Researcher: The target is a peptidase inhibitor family I36 protein from Streptomyces luteireticuli, or possibly one domain of it: MRVGFARLATCAGAVALLAGLSATSATATARVAPDSGDCRQGEFCLWDDADYQGRFGFFTSQVANLRQNGLNDNVSSVINKTDRSWCLYRDADFSGEYRVIRPGQWVPNLRNSTWGFNDMASSARPC

The starting antibody Fv, numbered sequentially along each chain: VH: QVQLKQSDAELVKPGASVKISCKASGYAIDDNPLHWVKQKPEQGLDWIGYINLRFGLLKYNEKFKDKVTLTADKSSSTASMHLNSLTSEDSAVYFCKREEKNITYWGQGTTLTVSS VL: DILMTQSHKFMSTSVGDRVSITCKASQDIFHLLAWYQQKPGRSPKVLIYSASNRFTGVPDRFTGSGSGTDFTLTISNVQSEDLTDYFCQQYLGVQQTFGVGTKLELK

Folding the sequences together gives this model.
């Protein structure tokens, strides 16, 4: 389930493209984005469980308080598919200790000793 | 230990094409984004572009987009940079570098000399 | 493009001295700056990341400071092996840009 910004899930595109291997009736005129924890190009993506599992939030602009997405102090994995660095902050409103997630980077588990930031994020923004 | 081993120095004629490779060891090539950088004597470094094989992300510095093609092959753990239509302005040391979290690892560099 | 300016191409110093190398960004890059050391014929070696964090194994005499647009690498108690090239790099976005470098020389 996608959390955060409401978006139309274009089909099945991957599955409908792959199911387009099998589902010959799909048309290009009405695509709905995949409804998954899938992080798309241009998105900064957060999950409340490790390995991109659980509650999912995706962002194209800053989020001052992850509580609105049910992710406050619960973020365990991250993917940055934007072309900007993003900072994950411990406190709301972009304050406190932070970690930088570079463009194209992913973090399967923020508990990893290099990150040491599991279940700590409360806000995030391009930085 | 993560290591990036680049292909040997190249001496080529103007107008030719060349491929510079960067082989990752200790890691799979698709576990980290890989960047390419050009260094000319006394002119500093220019970022060429990057490839993230895992997510299919590819971006070029605008000034190199018609000169360079970046590829990567998971099975050989090798990224490659193809330079076309070489001129003396392409003579430089080329580096691959990878970002892993907050750590950056550099290849040893590949010297390209374009000479008539 | 974000321009990274190092105001001095060359700086003279003596072993044991303290020297500061500056780098200015043409726009706010927050703390997204790295400092590198490069010896002739070798690849760059990262010294500082995120403006002030020393990379593993880098001696305590190397200190990074600054944020926003103005950044400084300070080398206290300069050693003879420190007499080489230093440059900064911004990594605000996917496209990276570099200062042209500052060469430390023996006075």
């Amino acid at each position: 389930m996608r959390v955060g910004f409401a978006r139309l899930a274009t089909c099945a595109g991957a599955v409908a493209l792959l199911a387009g291997l099998s589902a010959t009736s799909a048309t290009a005129t009405a695509r709905v984005a995949p409804d998954s924890g899938d992080c798309r190009q241009g998105e900064f993506c957060l999950w409340d469980d490790a390995d991109y599992q659980g509650r999912f939030g995706f962002f194209t602009s800053q989020v001052a308080n992850l509580r609105q997405n049910g992710l406050n102090d619960n973020v365990s994995s991250v993917i940055n598919k934007t072309d900007r660095s993003w900072c994950l902050y411990r406190d709301a409103d972009f304050s406190g200790e932070y970690r930088v997630i570079r463009p194209g980077q992913w973090v399967p588990n923020l508990r990893n000793s290099t990150w040491g930031f599991n279940d700590m994020a409360s806000s995030a923004r391009p930085c | 230990q993560v290591q990036l081993k680049q292909s040997d120095a190249e001496l080529v004629k103007p107008g030719a094409s060349v491929k510079i490779s960067c082989k990752a060891s200790g890691y799979a090539i698709d576990d980290n984004p890989l960047h390419w950088v050009k260094q000319k004597p006394e002119q500093g470094l220019d970022w060429i572009g990057y490839i993230n094989l895992r997510f299919g992300l590819l971006k070029y510095n605008e000034k190199f987009k018609d000169k360079v093609t970046l590829t990567a092959d998971k099975s050989s753990s090798t990224a490659s940079m193809h330079l076309n239509s070489l001129t003396s302005e392409d003579s430089a040391v080329y580096f691959c570098k990878r970002e892993e979290k907050n750590i950056t690892y550099w290849g040893q560099g590949t010297t390209l000399t374009v000479s008539s | 493009d974000i321009l990274m300016t190092q105001s001095h191409k060359f700086m003279s110093t003596s072993v044991g001295d303290r020297v500061s190398i500056t780098c200015k960004a043409s726009q706010d890059i927050f703390h997204l700056l790295a400092w590198y050391q490069q010896k002739p014929g070798r690849s760059p070696k990262v010294l500082i990341y995120s403006a002030s964090n020393r990379f593993t194994g880098v001696p305590d005499r190397f200190t990074g400071s600054g944020s926003g647009t103005d950044f400084t690498l300070t080398i206290s108690n300069v050693q003879s092996e420190d007499l080489t090239d230093y440059f900064c790099q911004q990594y605000l976005g996917v496209q990276q840009t570099f200062g042209v470098g500052t060469k430390l020389e023996l006075k």

Modeller: All structures and outcomes here come from computational predictions of the binding interface, not from measurements.

Researcher: The first round is heavy L53->P, in CDR-H2, where the leucine makes no consistent contact with the target. Is that favourable or unfavourable for binding?

Modeller: Favourable in the prediction, so it enters the parent sequence, our best design so far. The proline makes no consistent contact either, though light H31 gains a hydrogen bond to target Y98. Proline restricts the backbone and may steady the loop, but the local contacts don't explain the gain.

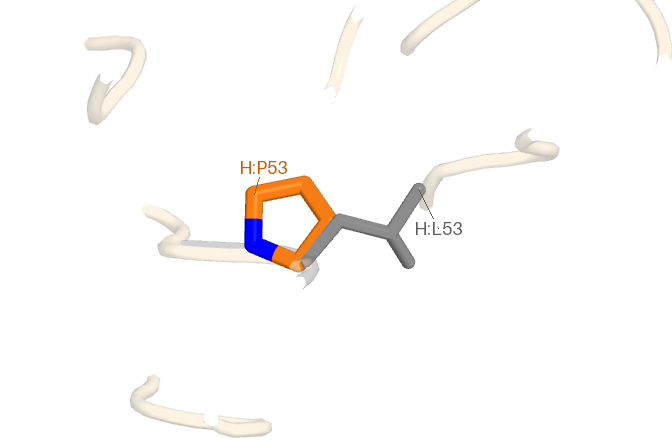
Heavy L53->P, with the old side chain gray and the new one orange; target residues, blue in these close-ups, are too distant to be drawn here. Dashes in these pictures mark polar contacts in a single prediction; the text counts only contacts that most of the models share.

Researcher: Heavy N32, in CDR-H1, only grazes target W106. If I dropped heavy N32->Q from the panel, would I miss a better binder?

Modeller: No, it is predicted to bind about the same, and the parent sequence stays. Heavy Q32 hydrogen-bonds to the backbone of target W106, heavy D31 bonds to that tryptophan through its own backbone, and heavy P33 meets target Q105. However, heavy L57 loses target Q41 and light L92 loses target C127, so gains and losses may cancel.

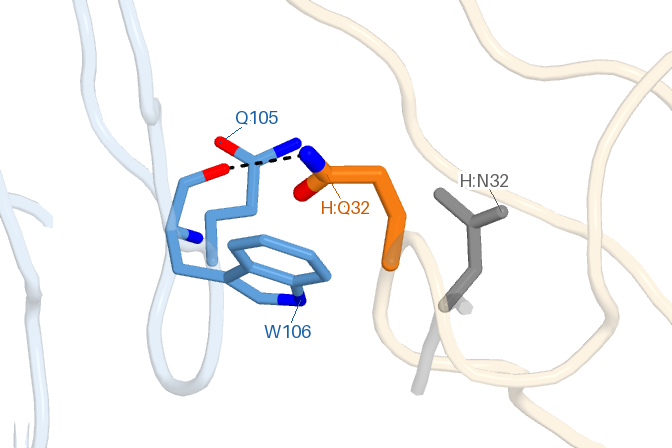
Heavy N32->Q beside target Q105 and W106.

Researcher: Heavy L57, in CDR-H2, rests against target Q41 and K81. True or false: with heavy L57->I, the antibody no longer binds as well as the parent sequence.

Modeller: True, it is expected to bind less well, and we keep leucine. The variant has no reliable placement on the target, so I can't describe new contacts. Isoleucine is the same size but branches nearer the backbone, which suggests that shape matters here.

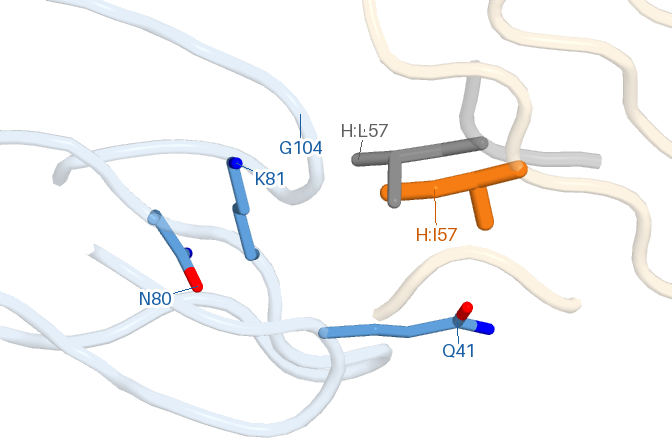
Heavy L57->I with target Q41, N80, K81 and G104.

Researcher: Light V94, in CDR-L3, makes a backbone-to-backbone hydrogen bond with target D83 and sits against both D83 and P103. Is light V94->F favourable or unfavourable?

Modeller: Strongly unfavourable in the model, so valine stays. No trustworthy complex emerges. A phenyl ring is probably too bulky where the two backbones come close enough to bond.

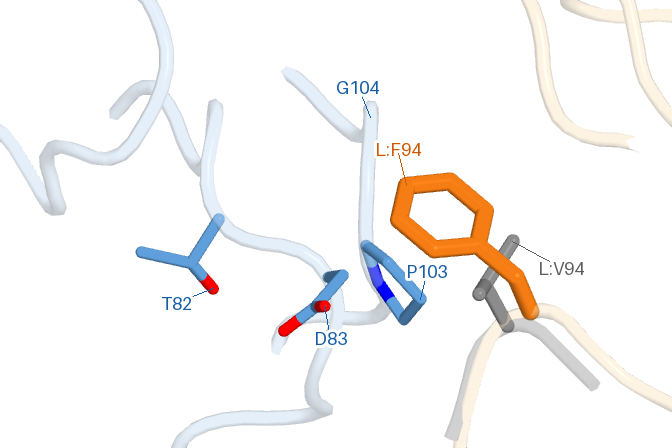
Light V94->F near target D83, P103 and G104.

Researcher: Heavy E99, in CDR-H3, forms a salt bridge with target R102. Would leaving out heavy E99->Q cost me a better binder?

Modeller: No, drop it; predicted binding declines sharply, and the binding orientation becomes uncertain. Glutamine keeps nearly the same shape and can still hydrogen-bond, but it is neutral. That points to the negative charge as what the target's arginine needs.

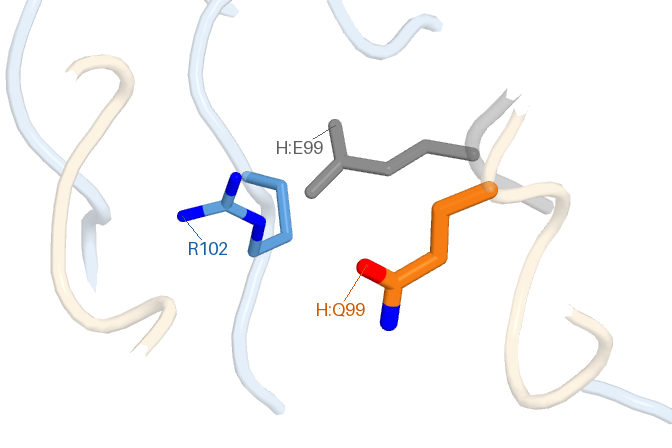
Heavy E99->Q, laid onto the parent's pose, beside target R102.

Researcher: Back to heavy L57 and its contacts with target Q41 and K81. True or false: heavy L57->F binds less well than the parent sequence.

Modeller: True, far less well by prediction, so leucine remains. Again there is no dependable pose. Both replacements are hydrophobic, so that property alone seems insufficient. Leucine probably fits along the target's side chains in a way that neither isoleucine nor a larger, rigid ring can.

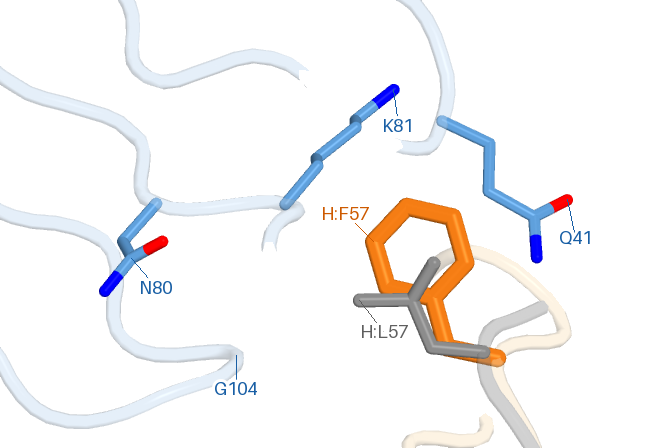
Heavy L57->F, laid onto the parent's pose, with target Q41, N80, K81 and G104.

Researcher: Heavy E99->Y also replaces the salt-bridge partner of target R102. Favourable or unfavourable?

Modeller: Very unfavourable, as computed, and we keep glutamate. The model cannot place this variant with confidence. Aromatic rings can stack with arginine, but tyrosine, like glutamine, lacks the charge, which is the simplest explanation for both results.

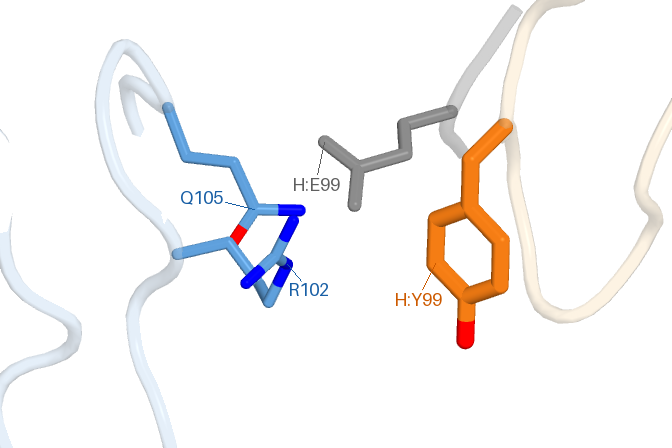
Heavy E99->Y, laid onto the parent's pose, near target R102 and Q105.

Researcher: Next is heavy F55->V + heavy K101->L. F55, in CDR-H2, lies against target I79, K81 and W106. K101, in CDR-H3, touches target T114 and W115 and hydrogen-bonds to the T114 backbone. Would I miss a better binder by skipping this pair?

Modeller: No, modelled binding falls a long way, so neither edit is kept. The complex is too uncertain to read contacts from. Valine would cover less of the target than phenylalanine, and leucine's side chain cannot donate a hydrogen bond. Either could matter, and this round cannot separate them.

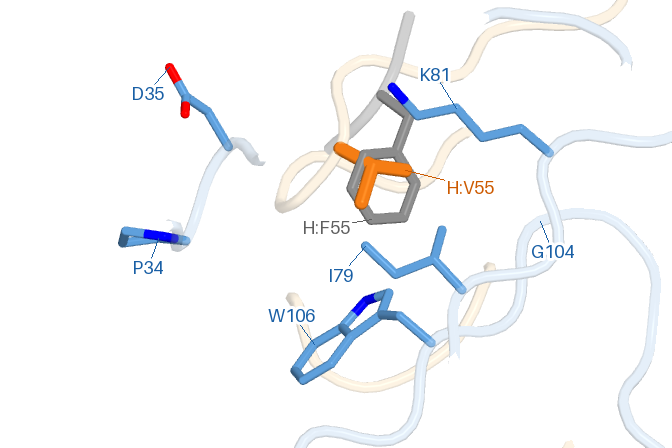
Heavy F55->V, one edit of the pair, with target I79, K81 and W106 among the residues drawn.

Researcher: Heavy N52, in CDR-H2, hydrogen-bonds to the backbone of target G104. True or false: heavy N52->Q binds less well than the parent sequence.

Modeller: False; it is predicted to bind far better, and it joins heavy L53->P in the parent sequence. Glutamine keeps the hydrogen bond and also nestles against target G104, while the heavy D31 backbone gains a hydrogen bond to target W106. Glycine has no side chain to shield its backbone, and the extra methylene probably lets the same amide group fit that surface more snugly.

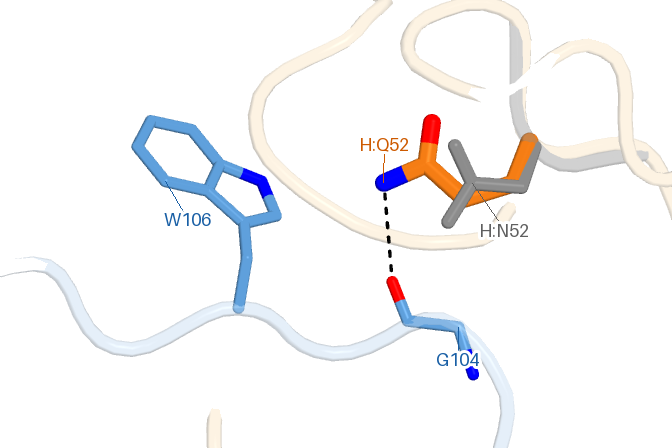
Heavy N52->Q beside target G104 and W106.

Researcher: Now heavy Q52->R + light G93->V. Heavy Q52 has those contacts with target G104, and light G93, in CDR-L3, hydrogen-bonds through its backbone to target R102. Is the pair favourable or unfavourable?

Modeller: Heavily unfavourable in the prediction, and both are discarded. No convincing pose is found. Arginine brings bulk and positive charge near target R102, while valine could crowd the light loop or restrict a backbone shape that glycine allows. We can't assign the loss to either one.

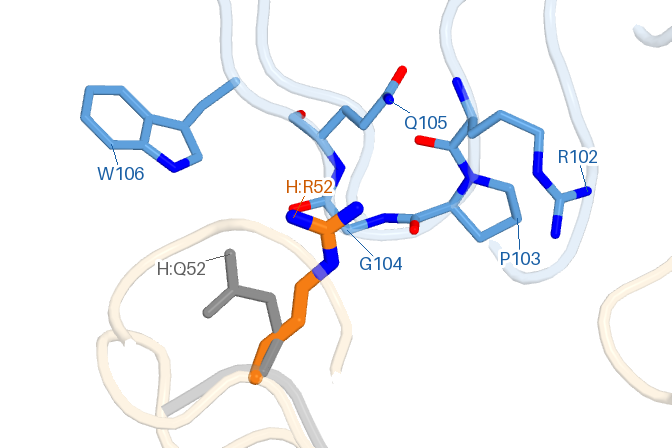
Heavy Q52->R, one edit of the pair, laid onto the parent's pose beside target R102 through W106.

Researcher: I'm tempted to drop heavy F55->W, which replaces the ring lying against target I79, K81 and W106. Would that mean missing a better binder?

Modeller: No, drop it; binding is expected to decline. Tryptophan keeps those contacts and also reaches target P34 and G104. But heavy K59 loses its packing against target D83, light Y91 loses its backbone hydrogen bond to target S85, and light L92 parts from target R84. The larger ring may shift the antibody, adding local contact at the expense of the fit elsewhere.

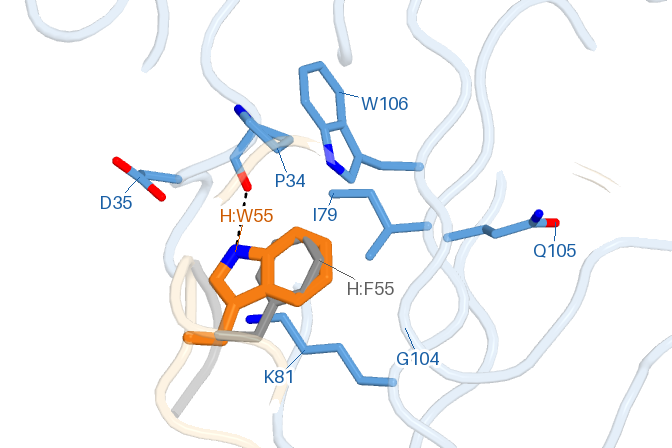
Heavy F55->W, with the parent laid onto the new pose, near target P34, I79, K81, G104 and W106.

Researcher: Heavy Q52 still bonds to and rests against target G104. True or false: heavy Q52->G binds less well than the parent sequence.

Modeller: True, much less well in the model, so glutamine stays. The variant's position on the target is unresolved. Glycine removes the amide and the packing, and may loosen the loop. Taken with asparagine, this suggests that the position needs a hydrogen-bonding side chain of suitable reach.

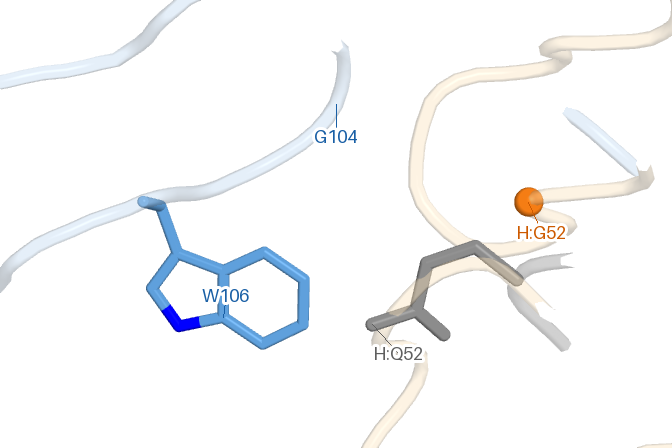
Heavy Q52->G beside target G104 and W106.

Researcher: Consider light H31->V + light L92->I. H31, in CDR-L1, touches and hydrogen-bonds to target Y98. L92, in CDR-L3, contacts target R84 and C127, and its backbone hydrogen-bonds with target S85. Favourable or unfavourable?

Modeller: Favourable, as predicted, and both enter the parent sequence. Light V31 only brushes target Y98, but neighbouring light F30 now lies against that tyrosine. Light I92 keeps the S85 bonds and the C127 contact, without touching R84. The smaller valine may make room for the two aromatic residues to meet, though neither edit can be credited alone.

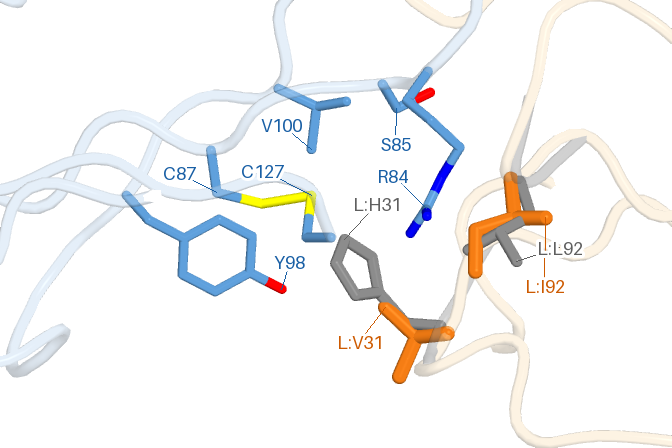
Light H31->V + light L92->I with target R84, S85, C87, Y98, V100 and C127.

Researcher: Light V94 still sits against target D83 and P103, sharing a backbone hydrogen bond with D83. Would omitting light V94->L lose me a better binder?

Modeller: No, computed binding declines, and valine stays. Leucine makes the same contacts, so they don't explain the loss. Since phenylalanine did much worse than its parent, I infer a tight space that suits a compact side chain.

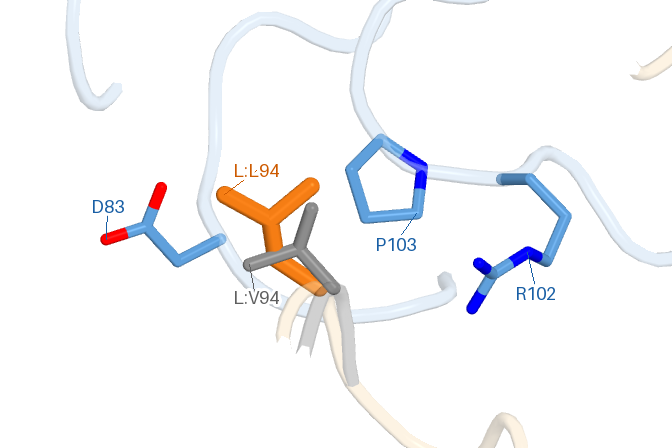
Light V94->L near target D83, R102 and P103.

Researcher: Heavy P33, in CDR-H1, rests on target G104. True or false: heavy P33->N binds less well than the parent sequence.

Modeller: True, the predicted binding is weaker, so we keep proline. Asparagine retains the G104 contact and adds a hydrogen bond to the backbone of target P103. That bond may not repay the cost of stripping water from an amide and giving up proline's rigidity.

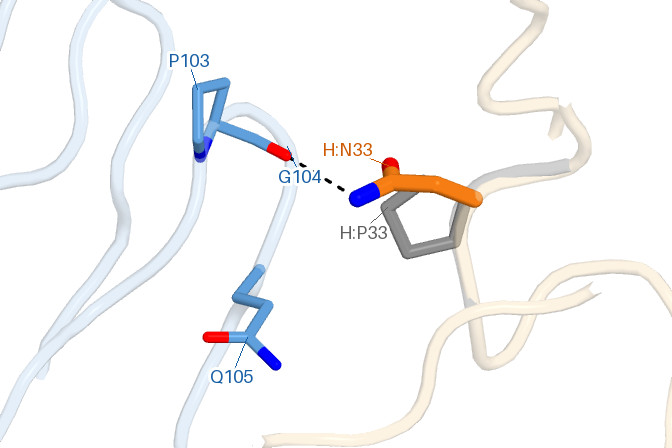
Heavy P33->N beside target P103, G104 and Q105.

Researcher: Light I29, in CDR-L1, makes only marginal contact with target C127. Is light I29->W favourable or unfavourable?

Modeller: Unfavourable in the model, and isoleucine stays. Tryptophan makes no lasting contact with the target, which says little about the cause. This position often points inward to support CDR-L1, so a bulky ring might disturb how light F30 and L32 face the target.

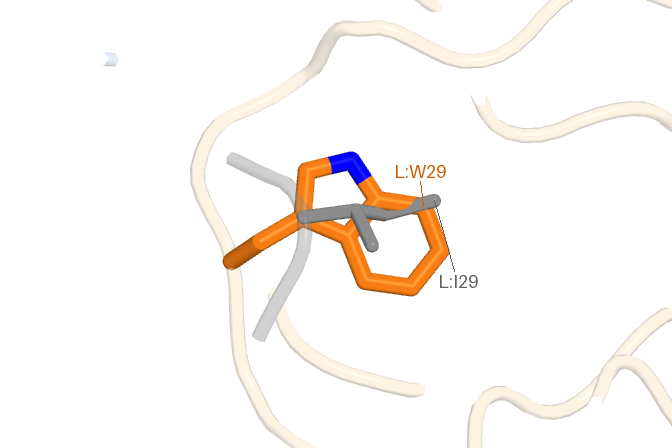
Close-up of light I29->W, with no target residue near enough to be drawn.

Researcher: Which design comes out best overall?

Modeller: The one carrying heavy N52->Q + heavy L53->P + light H31->V + light L92->I. Its modelled interface is confident, and it is predicted to bind far better than the start.

Its sequence is: VH: QVQLKQSDAELVKPGASVKISCKASGYAIDDNPLHWVKQKPEQGLDWIGYIQPRFGLLKYNEKFKDKVTLTADKSSSTASMHLNSLTSEDSAVYFCKREEKNITYWGQGTTLTVSS VL: DILMTQSHKFMSTSVGDRVSITCKASQDIFVLLAWYQQKPGRSPKVLIYSASNRFTGVPDRFTGSGSGTDFTLTISNVQSEDLTDYFCQQYIGVQQTFGVGTKLELK

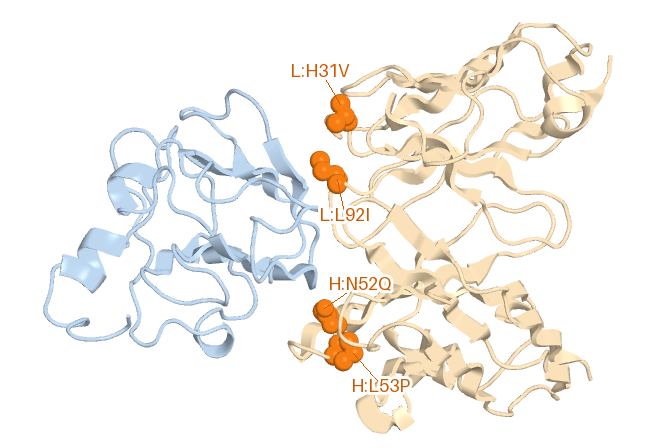
The final complex, with the target pale blue, the antibody pale orange and the side chains that differ from the start shown as orange spheres.

Researcher: What does this target want from a binder?

Modeller: The predictions favour a close fit around target R102 through W106. That means a negative charge at heavy 99 for R102, and glutamine at heavy 52 and proline at heavy 33 against G104. Phenylalanine at heavy 55 covers target I79, K81 and W106, with leucine at heavy 57 against Q41 and K81. Proline is favoured at heavy 53, probably for loop shape. Heavy K59 pairs with target D83, and heavy K101 reaches target T114 and W115, though neither is varied alone.

On the light chain, they favour keeping the backbone of positions 91 to 94 bonded to target D83, S85 and R102, with compact valine at 94. Light F30, L32 and I92 supply hydrophobic contact around target Y98, V100 and C127, with V31 and I92 supported only as a pair.

They argue against neutralising heavy 99, removing the side chain at heavy 52, reshaping heavy L57, or adding bulk at heavy 55, light 29 or light 94. An extra hydrogen bond or a bigger ring is not enough by itself; the predictions favour contacts that preserve the fit of both chains.